The target is a non-specific serine/threonine protein kinase from flowering plants (Mesangiospermae), possibly just one domain of it. The binder is a 126-residue nanobody, numbered sequentially rather than by an antibody scheme.

Target sequence: MCENIAAYLYVSLLHPFQIGNAAYHNDNLYEELKRSIPQLANLLLSAEEDKTKANAAGALSNLIRNSNKLCEDIVSKGALQALLKLVADCSAVALNPTRKDAINESPLKIALFSLAKMSSHQPCRQFIRSSELFPVIGRLRQSPESTIANYASLIINKVSEA

Starting nanobody: DVQLVESGGGLVQAGGSLRVSCAASGRTSSLFSMGWFRQAPGKEREFVAAINYIDDSTYYADSVKGRFTISRDSAKNTVYLQMNSLKPEDTAVYYCAAEDLGSYYPSRRAEDMDYWGQGTQVTVSS

Folding the sequences together gives this model.
Amino acid sequence: MCENIAAYLYVSLLHPFQIGNAAYHNDNLYEELKRSIPQLANLLLSAEEDKTKANAAGALSNLIRNSNKLCEDIVSKGALQALLKLVADCSAVALNPTRKDAINESPLKIALFSLAKMSSHQPCRQFIRSSELFPVIGRLRQSPESTIANYASLIINKVSEA
Amino acid sequence: DVQLVESGGGLVQAGGSLRVSCAASGRTSSLFSMGWFRQAPGKEREFVAAINYIDDSTYYADSVKGRFTISRDSAKNTVYLQMNSLKPEDTAVYYCAAEDLGSYYPSRRAEDMDYWGQGTQVTVSS
Repeated sequence: MCENIAAYLYVSLLHPFQIGNAAYHNDNLYEELKRSIPQLANLLLSAEEDKTKANAAGALSNLIRNSNKLCEDIVSKGALQALLKLVADCSAVALNPTRKDAINESPLKIALFSLAKMSSHQPCRQFIRSSELFPVIGRLRQSPESTIANYASLIINKVSEA
Repeated sequence: DVQLVESGGGLVQAGGSLRVSCAASGRTSSLFSMGWFRQAPGKEREFVAAINYIDDSTYYADSVKGRFTISRDSAKNTVYLQMNSLKPEDTAVYYCAAEDLGSYYPSRRAEDMDYWGQGTQVTVSS
């Protein structure tokens, strides 16, 4: 999974926003950038700041735009599981009936957006549908935040299609 | 499908201001971003600005940064482009455009857009 230490450190120095922006605007860099998938997955699971998690989720959504092959890597290198875990972790707070408006829901919104985009690709649909965390997405359709509820509904609809 | 309709174009003197609007209708629930492109006579369409609906992040071409501001109505069906300090070089047909679902960082390439408006003329006189 990880390359040699020097290559890993080089990829880890790139901010998730820079990785996502480069991937979206530079088809020629896709093979180089796919080595960032394990780093992005780690940021989803372990970053301290919500902005970093949100940017990592956004970067993953951009990586699949120009290559169906990256969908297989996103599954096999654990990034799709990391997105699902981030959704599950954030959903406990988002569905809390006593929660306050100060809660930052940006990582949840962007993770759901990324899952909705990945649901256009069959390997990702199969993974999402079979995950033990999938029922959390079903519950999120009840969110009082309309963006969250809409994205959850889109994921459910897409994974139900052939 | 999705229909995009621009309005607010017109003639303005250099240094002036103008605001153009883009109203979206139809199956708008699949739109997560909206952008503006422009095409001057004899030129290719070029990116101007975009906004994503997820967190309202905005993106601008270098030629318009500091002068143009993209924003949207909280209802998410109308996007605005406020154009200040207009120059004759800003003369173009302004098109709103959108990708179906799109990406968190909206595309700057016209060929990636799924929906286009009909365009609105902006003319800046010297």

The target's site is mostly helical. It includes nonpolar I110, F113 and L154, aromatic F17 and Y151, polar N55 and N62, and positively charged K109, K117 and, on a loop, R65. All structures and binding effects here are computed rather than measured, and may be mistaken.

## Candidate 1: position 54

Does changing I to L at position 54 make the nanobody a worse binder than the starting design?

Prediction: Yes, it binds worse. The binder's I54, in CDR2, rests against target K109, I110, F113 and Y151. Leucine is equally greasy but branches differently, so shape may matter, though the variant has no reliable pose to show how. The starting design remains the working design.

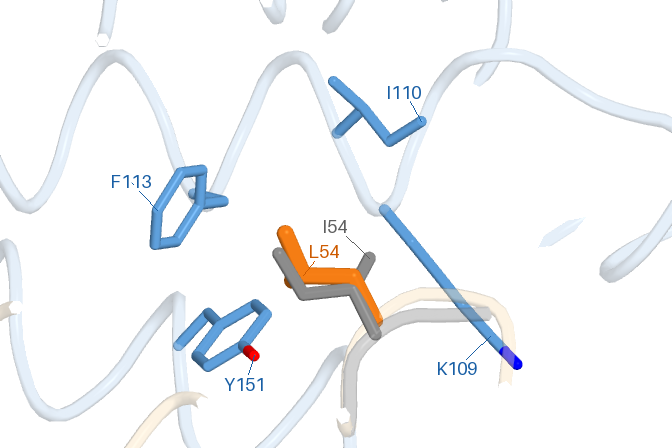
I to L at position 54 beside target K109, I110, F113 and Y151, with the old side chain gray, the new one orange and target residues blue. In every panel, a dashed line is a polar contact in that particular model; the description keeps to bonds found in a majority of the models.

## Candidate 2: positions 32 and 109

Do F to N at position 32 and R to S at position 109 reduce affinity for the target?

Prediction: No, affinity seems to increase. In CDR1, F32 touches target F113, Y151 and L154, whereas the smaller N32 touches only F113. The binder's position 109, in CDR3, has no lasting contact either way.

The pose shifts: binder L101 settles against target F113 and K117, and binder Y105 trades target N62 for L14. Removing the bulky ring may permit this reseating, but the paired mutations share the credit. Both enter the working design.

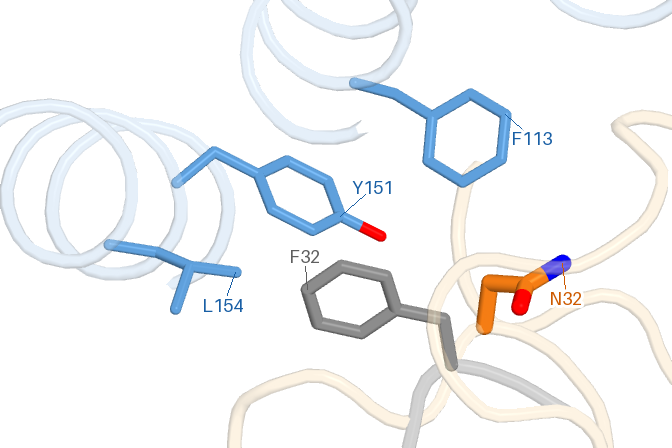
F to N at position 32, with target F113, Y151 and L154.

## Candidate 3: position 53

Is the candidate with Y to L at position 53 a poorer binder than the working design?

Prediction: No, it is a better binder. Either residue at this CDR2 position only grazes target T147, and binder Y105 loses its contact with target L14. These contacts do not explain the gain. L53 is carried forward.

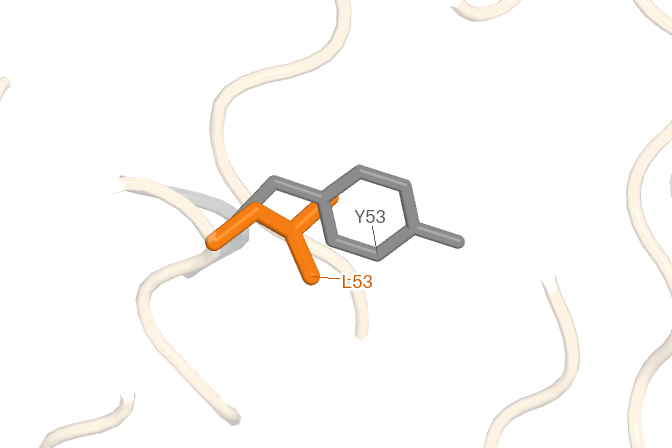
Y to L at position 53, with no target residue near enough to draw.

## Candidate 4: position 114

Does the nanobody bind worse than the working design after D to Y at position 114?

Prediction: Yes, it binds far worse. The binder's D114, in CDR3, brushes target R65, while tyrosine finds no stable contact. Even a light touch may matter when it places a negative charge near arginine. D114 stays.

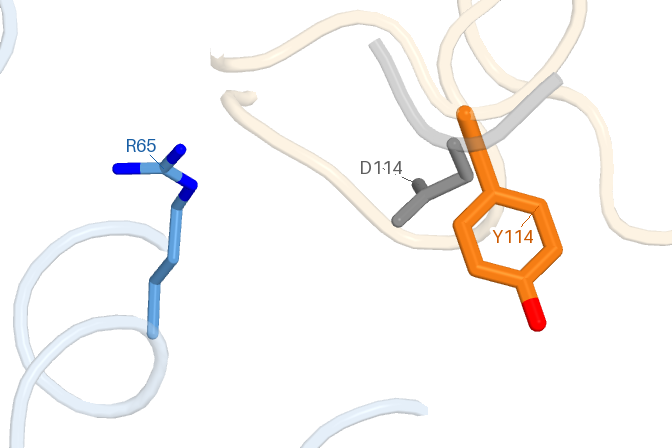
D to Y at position 114, with target R65.

## Candidate 5: positions 32 and 112

Do N to Y at position 32 and D to Y at position 112 lower affinity?

Prediction: Yes, affinity seems to fall sharply. In the working design, N32 lies against target F113, and D112 in CDR3 makes a backbone hydrogen bond with target R65. The variant has no dependable pose. Added bulk at either position or the lost negative charge could be responsible, and neither mutation is kept.

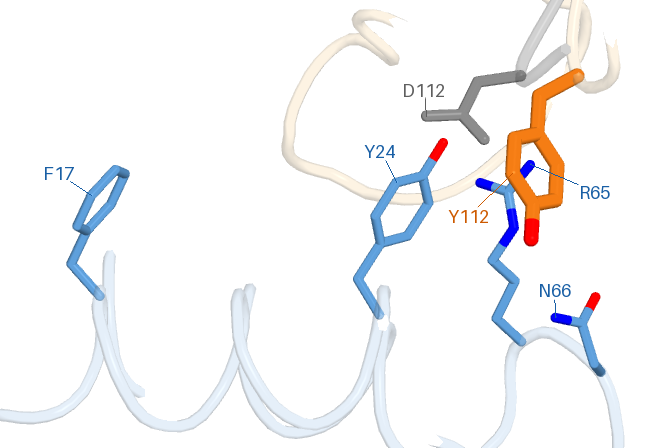
D to Y at position 112, with target F17, Y24, R65 and N66.

## Candidate 6: positions 104 and 112

Is the candidate with Y to P at position 104 and D to Q at position 112 a poorer binder?

Prediction: Yes, a much poorer binder. The binder's Y104, in CDR3, fits against target G58, I110 and F113 and makes a backbone hydrogen bond with N62. Proline lacks the aromatic ring and constrains the backbone, while glutamine removes a charge near target R65. With no trustworthy pose, the two effects cannot be separated. Both mutations are dropped.

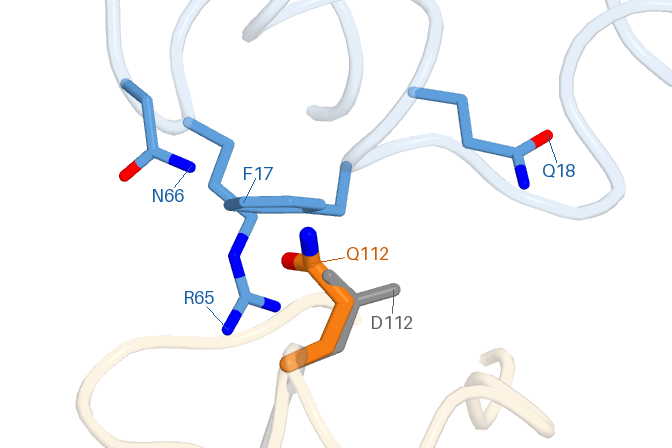
D to Q at position 112, overlaid on the earlier design's pose, with target F17, Q18, R65 and N66.

## Candidate 7: positions 101 and 105

Is binding worse after L to A at position 101 and Y to L at position 105?

Prediction: Yes, it is far worse. In CDR3, L101 nestles among target F113, A116, K117 and L154, and Y105 hydrogen-bonds to target N55. Alanine is probably too short to fill that patch, and leucine's side chain cannot hydrogen-bond. No reliable pose emerges, and neither mutation can be blamed alone. The working design is unchanged.

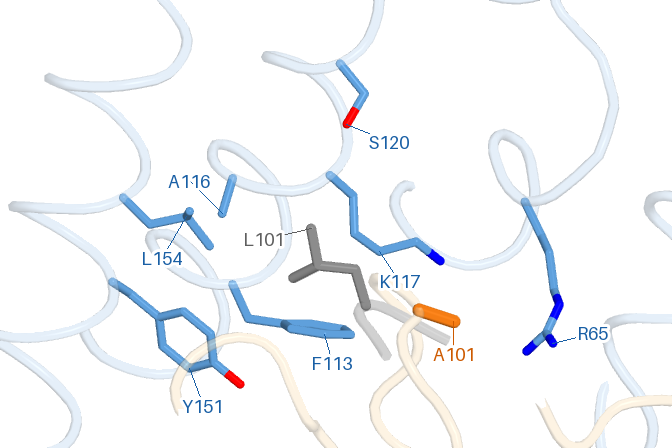
L to A at position 101, overlaid on the earlier design's pose, with target residues including F113, A116, K117 and L154.

## Candidate 8: positions 104 and 109

Do Y to R at position 104 and S to N at position 109 reduce affinity?

Prediction: Yes, affinity seems to drop steeply. The binder's S109 has no regular partner, so suspicion falls on Y104, where a positive charge replaces a ring lying against target G58, I110 and F113. This remains an inference, since two residues change and the pose is uncertain. Neither mutation is retained.

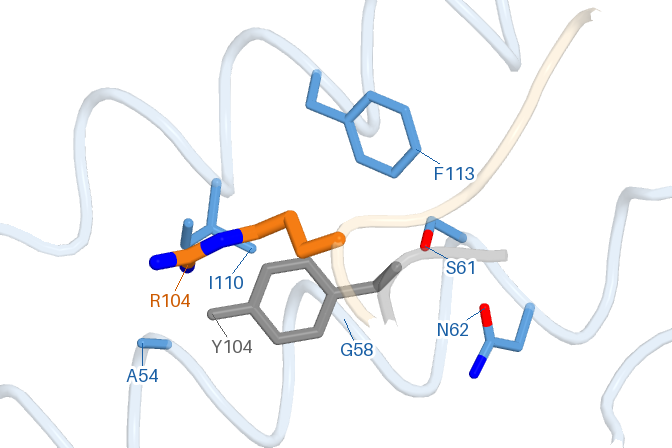
Y to R at position 104, overlaid on the earlier design's pose, with target residues including G58, N62, I110 and F113.

## Candidate 9: position 54

With N32, L53 and S109 in place, does I to L at position 54 give a poorer binder?

Prediction: No, an equivalent binder. Leucine keeps target F113 and Y151 and exchanges K109 for I110. Binder S30 gains a backbone hydrogen bond with target Y151, while binder L101 loses target A116. These changes may cancel, and the contrast with candidate 1 suggests that this mutation's effect depends on the surrounding design. I54 stays.

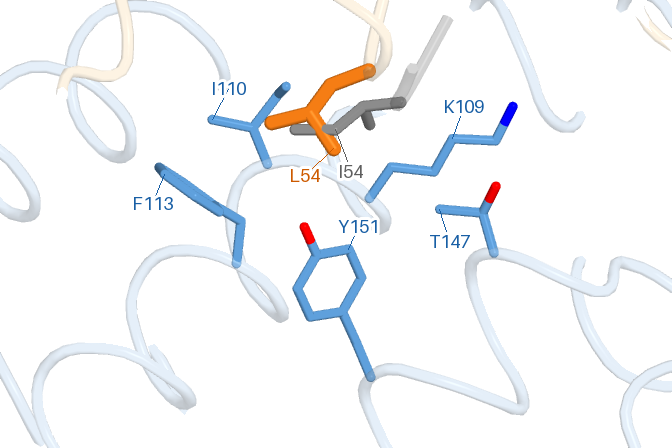
I to L at position 54, with target K109, I110, F113, T147 and Y151.

## Candidate 10: position 32

Does N to F at position 32 make a worse binder than the working design?

Prediction: Yes, it binds much worse. N32 touches target F113, but restoring the original phenylalanine leaves no credible pose. This single mutation shows a preference for asparagine in the current design, perhaps because a ring crowds the shifted interface. N32 is retained.

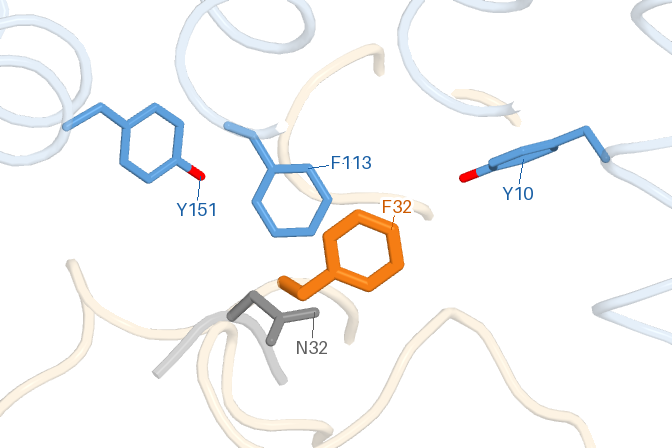
N to F at position 32, with target Y10, F113 and Y151.

## Candidate 11: position 32

Does N to I at position 32 reduce affinity?

Prediction: Yes, affinity seems to decrease greatly. Isoleucine might look like a natural partner for target F113, yet the variant has no convincing pose. Since both F and I fare badly, the position probably favors a compact, polar side chain. N32 stays.

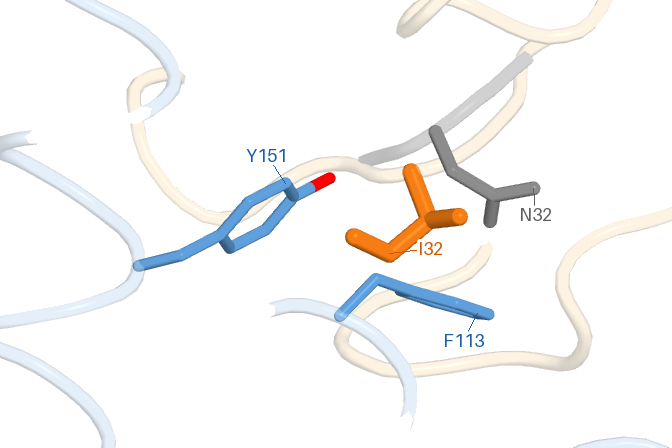
N to I at position 32, with target F113 and Y151.

## Candidate 12: position 105

Is the candidate with Y to P at position 105 a poorer binder?

Prediction: No, it is a better binder. The hydrogen bond from Y105 to target N55 gives way to nonpolar contact between proline and target L13. Binder I54 gains target I110, while binder Y104 loses target F113. Proline may fit snugly and stiffen CDR3 in a useful shape. The lost hydrogen bond appears dispensable, which hints that shortening L101 is the costlier change in candidate 7. P105 joins the working design.

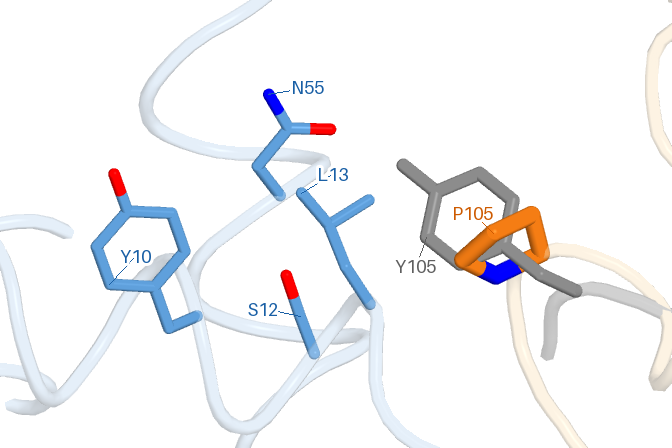
Y to P at position 105, with target Y10, S12, L13 and N55.

## Candidate 13: position 54

Does the nanobody bind worse after I to E at position 54?

Prediction: Yes, it binds far worse. Isoleucine lies against target K109, I110, F113 and Y151. Glutamate makes a backbone hydrogen bond with K109, hydrogen-bonds to Y151 and touches I110 and T147, but loses F113. The new bonds probably cannot repay the cost of putting a charge in a greasy patch. I54 is kept.

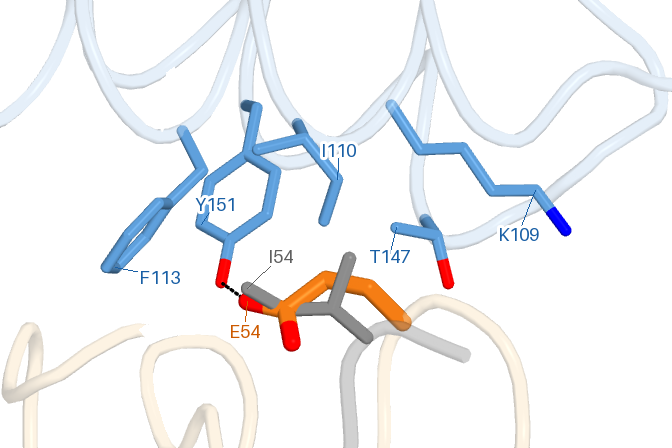
I to E at position 54, with target K109, I110, F113, T147 and Y151.

## Candidate 14: position 108

Does R to L at position 108 lower affinity?

Prediction: No, affinity seems steady. The binder's R108, in CDR3, has no persistent contact, and leucine only skims target F17. The position appears peripheral, and R108 stays.

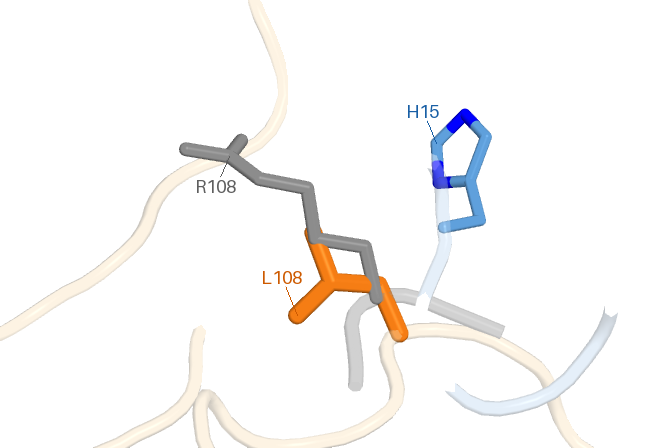
R to L at position 108, with target H15.

## Candidate 15: position 109

Is the candidate with S to E at position 109 a poorer binder?

Prediction: No, an equivalent binder. The binder's serine brushes target Q18, and glutamate brushes target H15 instead. Such glancing contacts apparently contribute little, and S109 remains.

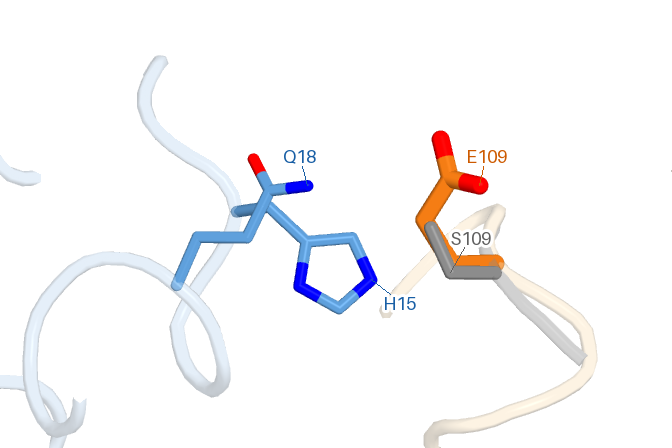
S to E at position 109, with target H15 and Q18.

## The resulting design

The best design overall is candidate 12, carrying F to N at position 32, Y to L at position 53, Y to P at position 105 and R to S at position 109. It has a confidently modelled interface and is predicted to bind far better than the starting nanobody.

Final sequence: DVQLVESGGGLVQAGGSLRVSCAASGRTSSLNSMGWFRQAPGKEREFVAAINLIDDSTYYADSVKGRFTISRDSAKNTVYLQMNSLKPEDTAVYYCAAEDLGSYPPSRSAEDMDYWGQGTQVTVSS

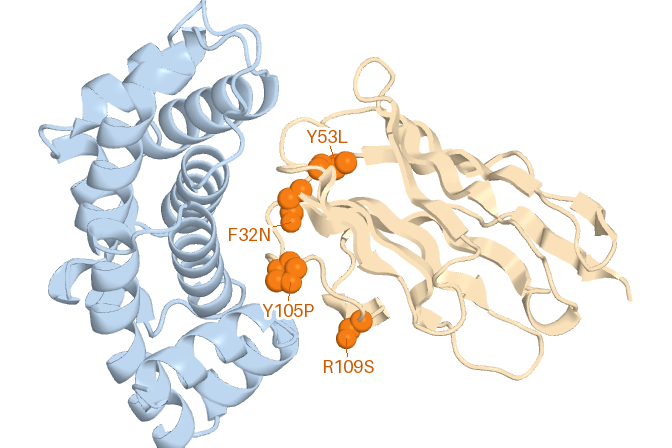
The final complex, with the target pale blue, the binder pale orange and side chains that differ from the start as orange spheres.

## What this target wants

The predictions favor nonpolar side chains around target I110, F113, Y151 and L154, supplied by binder I54 and L101, with compact, polar N32 beside F113. They favor Y104 against target G58 and I110, and proline at position 105 against target L13. The evidence for L101 and Y104 comes from contacts and paired mutations only. Leucine is preferred to tyrosine at position 53, for unclear reasons.

Acidic binder residues suit target R65: in the final model, E99 and D114 form salt bridges with it, and D112 makes a backbone hydrogen bond. Further backbone hydrogen bonds link binder G102 to target K117 and binder Y104 to target N62.

The predictions disfavor large hydrophobic residues at binder position 32, glutamate at 54 and tyrosine at 114, and suggest caution in replacing L101, Y104 or D112. Binder positions 108 and 109 tolerate the single mutations tried, with no predicted gain.